# A nanobody against a TfoX C-terminal domain

A tyrosine stands near the C-terminal end of our target, offering a broad aromatic ring to anything that approaches. The target is a TfoX C-terminal domain-containing protein from Oceanospirillaceae, possibly just one domain of it, and the binder is a nanobody. Nobody measured binding here: every structure and outcome comes from a computer prediction.

The target sequence: MVAISSLKNLGEKSAEQLLTVGIKSAEELRQVGAVEAYVLLKRHYQKGISLNFLYAMEAGLRNIHWQDITIDEKLVLQTQVEALMEIYQNYDKL

The starting nanobody: QVQLVESGGGLVQAEGSLRLSCLVSGDLLSVYPVGWYRQAPGKQREFVARIYVLGGTTYADSVRGRFTISKDNSKKTLYLQMGSLQPEDTAVYYCRLEGKTDYWGQGTQVTVSS

Predicted complex (target, then binder):
């Protein structure tokens, strides 16, 4: 298992937070993807999870620096997050 | 109302295969992470596998490479394909709709004989 903290842009705090939502390795983060991981984190912590964490995860999975994510790519990621958050919010209404 | 109904358990010889199914009420399978857990006699319930809303999967280390979780939203069914079964896989298997209010099925018994 490759540690999350070995990915570019991510450290031990990121790894600890991802573990709380059931994501324990870089391979699992790749399977789940940055968008869904972010939504799980946002729902779990409710505060203190910023969009920068989304960008750090996405960039880490691409092995690039988080500053290299373009404005257009950030907009796509945010749109995907918004769509997935709506799905999860409907699930809360059961 | 949320309902989860497992099936497909049974007795199987070591090295054999089984496929478990979990019928999930409504459209819930397409909008929730879902997973399989198991409980052997005298042990705590443990995670086996999970599939997320966007289709990503995670597995317990003990089953990685032998078990495959999948789902078919049109059939409202979660699956666990279990291969290379060993006596240590003997347990009651539960499907789970994961979230703030956890929903569990009633379980299906899997018994692996040597």
């Amino acid at each position: 298992m490759v540690a999350i903290s070995s990915l570019k842009n991510l450290g031990e705090k990121s790894a600890e937070q991802l573990l709380t939502v059931g994501i324990k390795s870089a391979e699992e983060l790749r399977q789940v993807g940055a968008v869904e991981a972010y939504v799980l984190l946002k729902r779990h912590y409710q505060k203190g999870i910023s969009l920068n964490f989304l960008y750090a995860m996405e960039a880490g999975l691409r092995n690039i620096h988080w500053q290299d994510i373009t404005i257009d790519e950030k907009l796509v990621l945010q749109t995907q997050v918004e769509a997935l958050m709506e799905i999860y919010q409907n699930y809360d209404k059961l | 109302q949320v309902q989860l109904v497992e099936s497909g358990g049974g007795l199987v010889q070591a090295e054999g295969s089984l496929r478990l199914s979990c019928l999930v009420s409504g459209d819930l399978l397409s909008v929730y992470p879902v997973g399989w857990y198991r409980q052997a006699p005298g042990k705590q319930r443990e995670f086996v596998a999970r599939i997320y809303v966007l289709g990503g999967t995670t597995y317990a280390d003990s089953v990685r490479g032998r078990f495959t979780i999948s789902k078919d939203n049109s059939k409202k069914t979660l699956y666990l394909q279990m291969g290379s079964l060993q006596p240590e896989d003997t347990a009651v298997y539960y499907c789970r709709l994961e979230g703030k209010t956890d929903y569990w099925g009633q379980g299906t018994q899997v018994t692996v004989s040597s």

Numbering runs sequentially along each chain and follows no antibody scheme. Each trial makes replacements in the incumbent, the best nanobody so far, and is judged against it.

That tyrosine is the target's Tyr91, and the binder's CDR1 and CDR3 loops start out gathered around it. CDR2 lies across the target's Val32, Glu36, Leu40, Leu84 and Tyr88, while the framework reaches the target's Met1, Lys24 and Glu28.

## The loops over Tyr91 and Glu36

What does Pro33Ile + Gly99Ile do? Pro33, in CDR1, rests on the target's Tyr88, and Gly99, in CDR3, hydrogen-bonds through its backbone to the target's Tyr91. The pair is predicted to be neutral, and the incumbent stays. Ile33 keeps Tyr88 and adds packing and a backbone hydrogen bond to Tyr91, while Ile99 packs against Tyr91 and the target's Leu94. But the bond from position 99 goes, as does the contact of binder Val31 with target Ile87, so gains and losses may simply cancel.

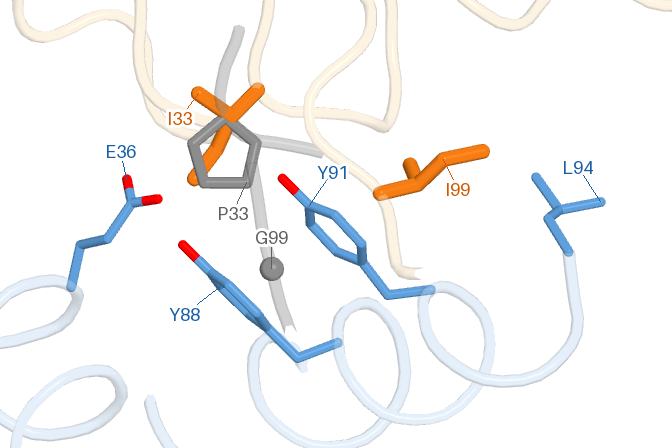
Pro33Ile + Gly99Ile near the target's Tyr88, Tyr91 and Leu94, with old side chains gray, new ones orange and target residues blue. The close-ups each come from a single predicted structure, whose polar contacts are dashed; only those that persist from model to model count as bonds in the text.

How about Leu54Ile + Gly99Ser? Besides the same glycine, this changes CDR2's Leu54, which lies against the target's Glu36 and Leu84 and bonds to Glu36 through its backbone. The predicted loss is large. The model cannot place the binder reliably, so there are no new contacts to read. Isoleucine branches closer to the backbone than leucine and might disturb that bond, though this trial cannot separate the two replacements.

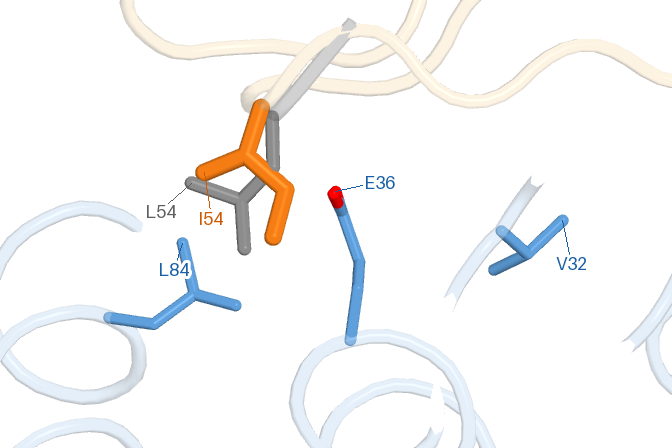
Leu54Ile beside the target's Val32, Glu36 and Leu84.

Does Val53Ile + Tyr103Phe make a difference? Val53, in CDR2, also bonds to Glu36 through its backbone, and packs on the target's Leu84 and Tyr88. CDR3's Tyr103 only brushes Leu94. Predicted affinity is essentially unchanged, so neither replacement is kept. Ile53 reproduces the valine's contacts, and Phe103 has no lasting hold on the target. This hydrophobic patch apparently has room for an extra carbon.

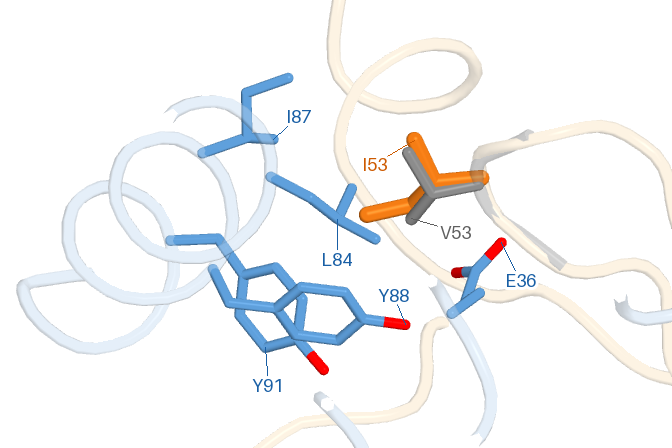
Val53Ile among the target's Glu36, Leu84, Tyr88 and Tyr91.

Now, what of Gly56Leu + Gly99Arg? CDR2's Gly56 grazes the target's Gln31 and Val32, and Gly99 has its backbone bond to Tyr91. The variant comes out far behind in the prediction, with no dependable binding pose. Glycine permits close approaches and backbone angles that other residues resist, so leucine may crowd the target helix or strain the loop. The long, charged arginine could also contribute.

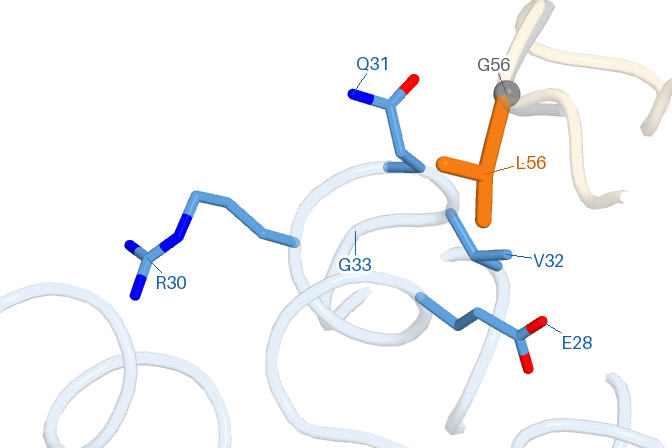
Gly56Leu, laid onto the incumbent's pose, beside the target's Glu28, Gln31 and Val32.

## CDR3's Glu98 and the loops around it

What happens with Arg50Leu + Glu98Val? Arg50, in CDR2, makes glancing contact with the target's Gly22, and CDR3's Glu98 hydrogen-bonds to Tyr91 through its backbone. The pair is predicted to be strongly deleterious, and the complex has no trustworthy arrangement. These modest contacts hardly explain so large an effect. Perhaps the charged side chains help hold the binder's own loops in shape.

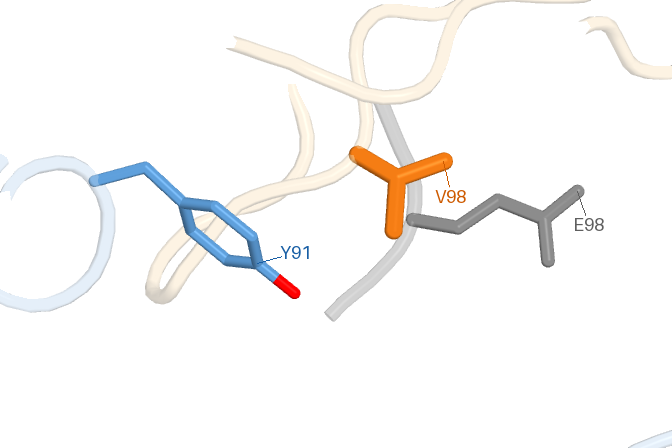
Glu98Val next to the target's Tyr91.

Would you take Thr58Lys + Glu98Ile? CDR2's Thr58 packs against the target's Glu28, and Glu98 again starts with its bond to Tyr91. Predicted affinity is much lower, and the model settles on no convincing pose. A lysine near a glutamate looks attractive on paper, but it may fit poorly where a compact threonine sat, with the target's Lys24 in the same region. Position 98 has also turned hydrophobic again, so either change could be responsible.

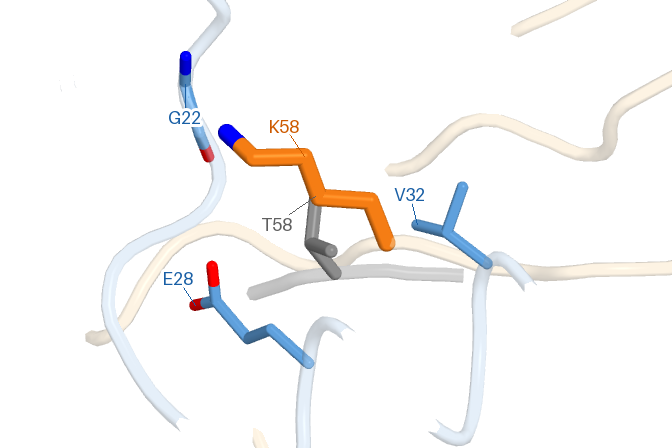
Thr58Lys near the target's Gly22, Glu28 and Val32.

And Glu98Ile + Gly99Met, which replaces two neighbors that both bond to Tyr91 through their backbones? The modelled interface deteriorates, although it retains a pose. Ile98 has no persistent target contact, and Met99 only skims Tyr91 and Asp92 on the target. The binder's Tyr32 gains a hydrogen bond to the backbone of Tyr88 but leaves Leu94. A backbone bond can depend on the side chains around it, and these probably shift the loop. Since Glu98Ile allows a pose here, Thr58Lys likely added to the previous loss.

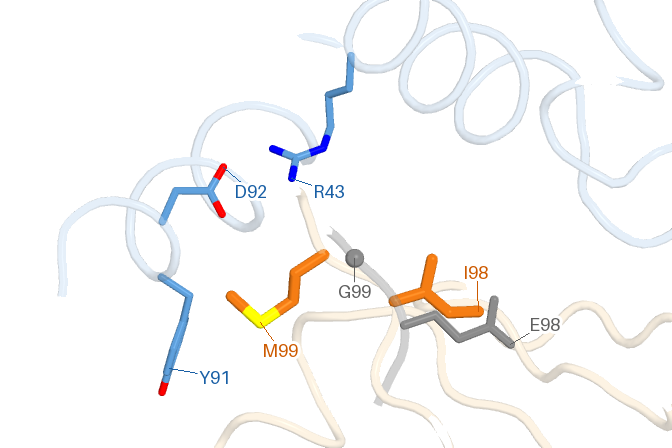
Glu98Ile + Gly99Met facing the target's Arg43, Tyr91 and Asp92.

Where does Leu54His + Glu98Lys land? Leu54 sits on Glu36 and Leu84 and bonds to the former, while Glu98 bonds to Tyr91. It lands far behind in the prediction, without a credible docked position. Histidine brings a polar ring to a spot that leucine's shape seems to suit. Lysine reverses a charge in the vicinity of the target's Arg43, where it could be repelled. Both explanations are plausible, and neither is isolated.

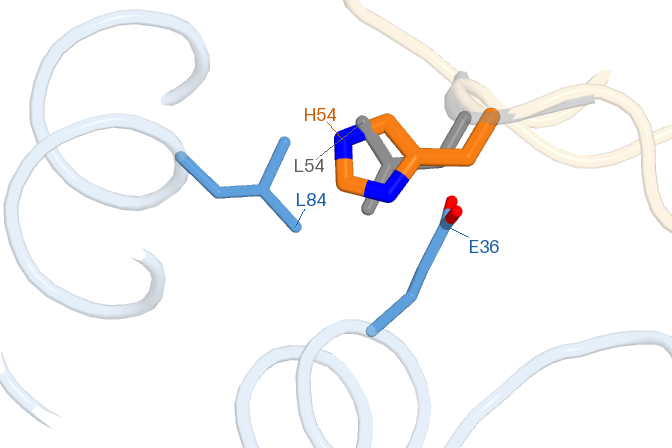
Leu54His beside the target's Glu36 and Leu84.

## The Tyr91 face and the Glu28 edge

What do you expect from Tyr32Leu + Thr58Ser? CDR1's Tyr32 packs on Tyr91 and Leu94 and hydrogen-bonds to the backbone of Tyr91. Thr58 leans on Glu28. The result is a large predicted loss. Leu32 keeps only the Tyr91 packing, Ser58 merely brushes the target's Gly22 and Glu28, and binder Val31 loses Ile87. Both ends of the interface loosen together, which may be more than the complex can absorb.

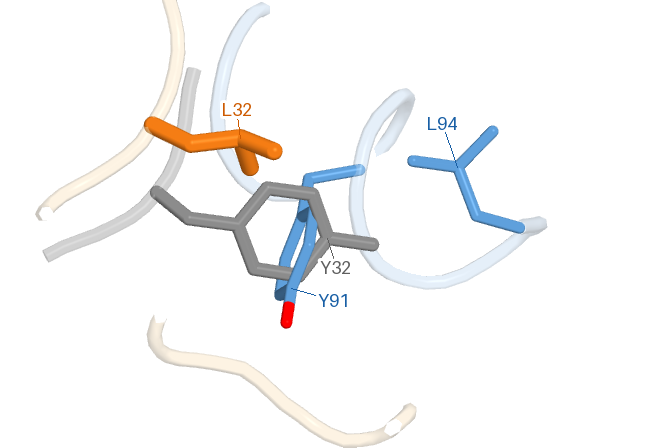
Tyr32Leu against the target's Tyr91 and Leu94.

How does Tyr52Phe + Tyr59Glu fare? Both lie in CDR2, where Tyr52 covers the target's Val32, Glu36 and Leu40, and Tyr59 lightly touches its Lys24 and Glu28. The pair is predicted to be beneficial and becomes the incumbent. Phe52 keeps the same packing, so the hydroxyl appears dispensable on this largely hydrophobic patch. Glu59 hydrogen-bonds through its backbone to Lys24 and Glu28, although the framework's Arg64 loses its salt bridge to Glu28. Closer seating of this edge may explain the gain, with the credit belonging to the pair.

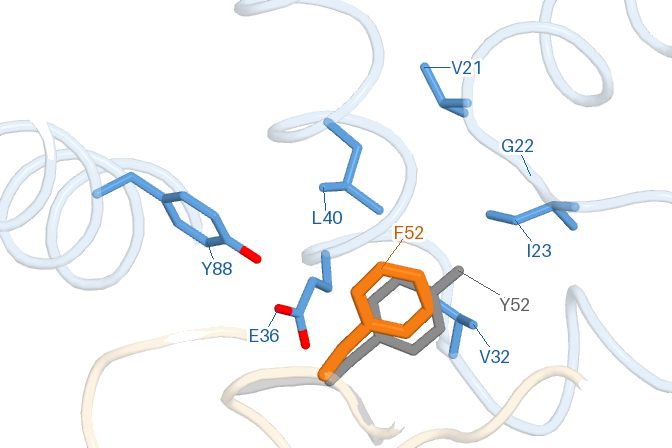
Tyr52Phe among the target's Val32, Glu36, Leu40 and Tyr88.

On this background, what does Tyr32Leu + Gly99Ser give? Tyr32 still has its packing on Tyr91 and Leu94 and its hydrogen bond, whereas Gly99 now only grazes Tyr91. The modelled interface improves, and both replacements are carried forward. Leu32 packs on Tyr91, and Ser99 lightly touches Tyr91 and Leu94. The binder's Leu28 and Val31 also close onto Tyr91, and its Thr101 forms a backbone-to-backbone hydrogen bond with Leu94, while Glu98 loses its bond to Tyr91.

The smaller leucine may let the loops settle around the target's ring. Notice that each replacement appeared earlier in a large predicted loss. That casts suspicion on their former partners, Thr58Ser and Leu54Ile, though the background has changed too.

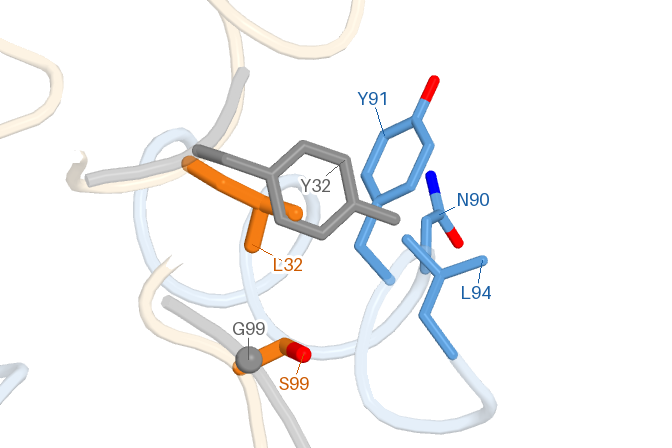
Tyr32Leu + Gly99Ser around the target's Asn90, Tyr91 and Leu94.

What follows from Leu32Asp + Tyr103Phe? Leu32 rests on Tyr91, and Tyr103 now packs against Leu94. Predicted affinity is lower. Asp32 still meets Tyr91, but Phe103 has no stable contact and Thr101 loses its bond to Leu94. A carboxylate is probably a poor partner for an aromatic face. And although Tyr103Phe was once part of a neutral pair, the tyrosine now has packing to lose.

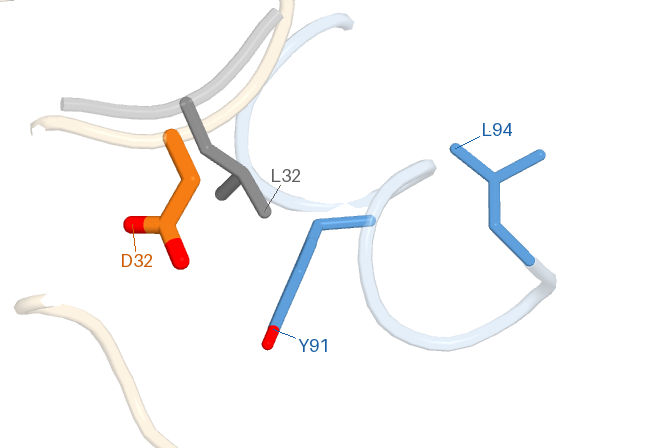
Leu32Asp beside the target's Tyr91 and Leu94.

## The margins of the loops

What about Asp27Gly + Gly56Leu? CDR1's Asp27 has no sustained target contact, and Gly56 just reaches Gln31 and Val32. This pair is predicted to be severely deleterious, leaving the binder's placement uncertain. Gly56Leu has now accompanied a large loss with different partners, which strengthens the inference that leucine does not fit there. A glycine at 27 might also loosen CDR1.

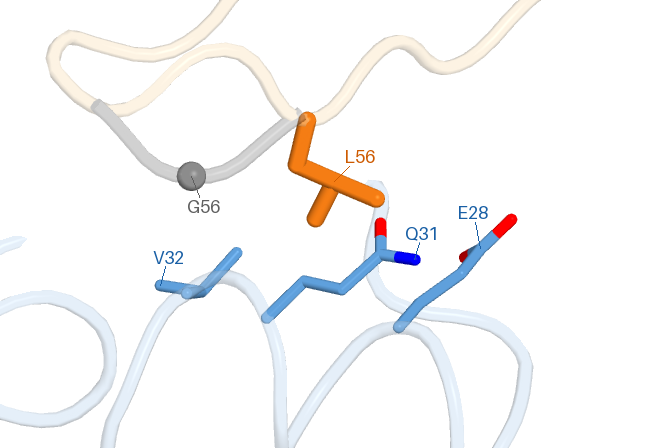
Gly56Leu near the target's Glu28, Gln31 and Val32.

Which way does Leu32Met + Arg50His go? Leu32 packs on Tyr91, and Arg50 skims the target's Val21 and Gly22. The variant comes out behind in the prediction. Met32 still packs on Tyr91, but His50 makes no regular contact. The framework's Asp61 loses its salt bridge to the target's Lys24, and Thr101 its bond to Leu94. Losses so far apart suggest that the whole binder sits a little differently, through either replacement.

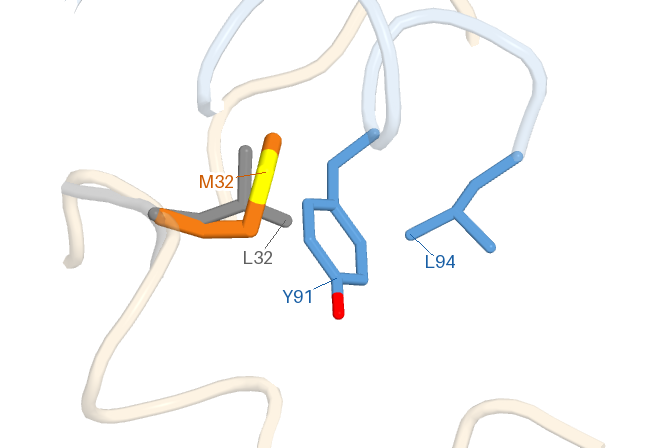
Leu32Met against the target's Tyr91 and Leu94.

Can Ser30Gly + Glu98Asp matter, when neither CDR1's Ser30 nor CDR3's Glu98 holds a steady contact in the incumbent? It brings a predicted gain and becomes the new incumbent. Gly30 remains out of contact, but Asp98 forms a salt bridge and a backbone hydrogen bond with the target's Arg43. The binder's Leu28 packs on Leu94, its Ser99 packs on Asp92, and its Lys100 bonds backbone to backbone with Asp92. The shorter acid seems to put its charge where the arginine can meet it, though Gly30 may help by letting CDR1 adjust.

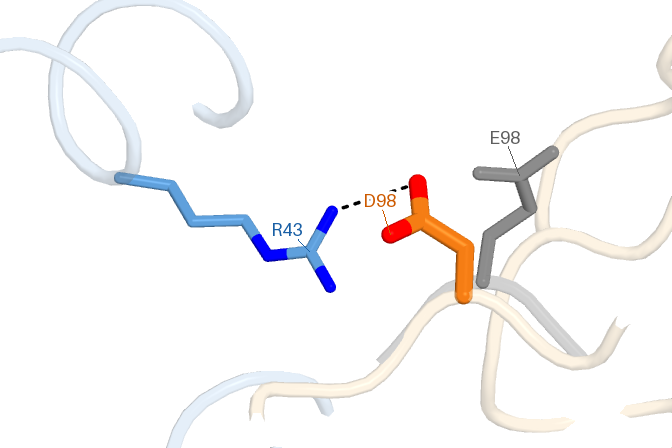
Glu98Asp next to the target's Arg43.

What does Leu28Ala + Val34Ala do to CDR1? Leu28 lies across Tyr91 and Leu94, while Val34 has no consistent target contact. The modelled interface deteriorates. Neither alanine holds on to the target. The binder's Leu32 picks up Leu94 and its Pro33 picks up Tyr91, but Asp98 loses both links to Arg43, and Ser99 leaves Asp92. Leu28 probably supplies useful hydrophobic cover, and Val34 may support the loops from within.

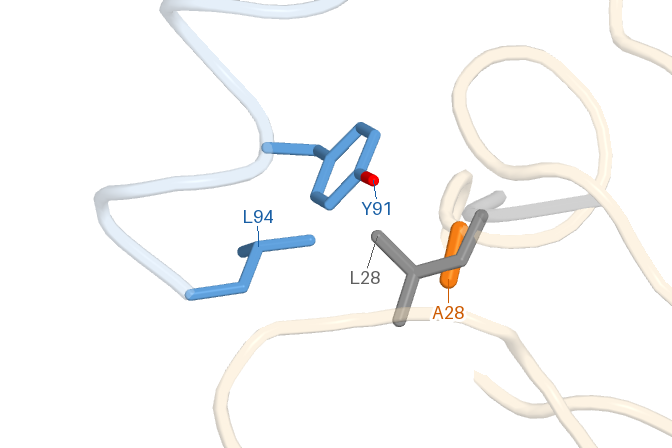
Leu28Ala beside the target's Tyr91 and Leu94.

## The whole interface

The best design carries Ser30Gly + Tyr32Leu + Tyr52Phe + Tyr59Glu + Glu98Asp + Gly99Ser. It comes out far ahead of the start in the prediction, and its interface is modelled with confidence.

Its sequence: QVQLVESGGGLVQAEGSLRLSCLVSGDLLGVLPVGWYRQAPGKQREFVARIFVLGGTTEADSVRGRFTISKDNSKKTLYLQMGSLQPEDTAVYYCRLDSKTDYWGQGTQVTVSS

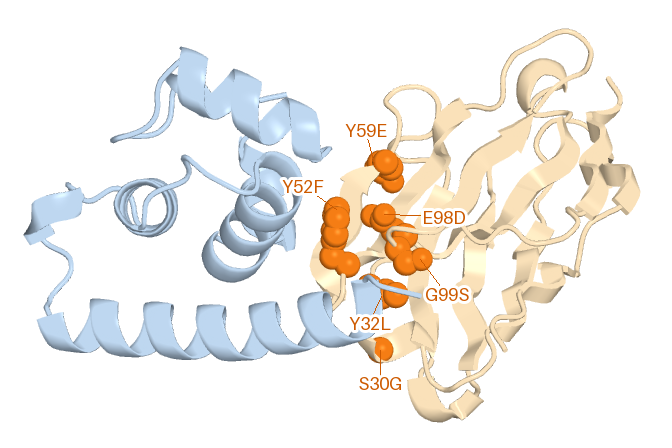
The whole final complex, with the target pale blue, the binder pale orange and side chains that differ from the start as orange spheres.

So what does this target want? Around its Tyr91, Ile87, Tyr88 and Leu94, the predictions favor nonpolar cover from the binder's Leu28, Val31, Leu32 and Pro33, with Tyr103 on Leu94. Across the target's Val32, Leu40 and Leu84, they favor an aromatic ring at 52, valine or isoleucine at 53 and leucine at 54, with the backbones of 53 and 54 bonded to Glu36.

At the polar edges, the predictions favor a short acid at 98 for the target's Arg43, and Thr58, Glu59 and Asp61 facing its Glu28 and Lys24. A small serine at 99 accompanies backbone pairing of binder residues 100 and 101 with the target's Asp92 and Leu94.

They argue against bulk at 56, a charge at 32, a hydrophobic or positive residue at 98, trimming Leu28, and replacing Arg50, Leu54 or Thr58. Every trial changed two residues at once, so each of these preferences is an inference from pairs.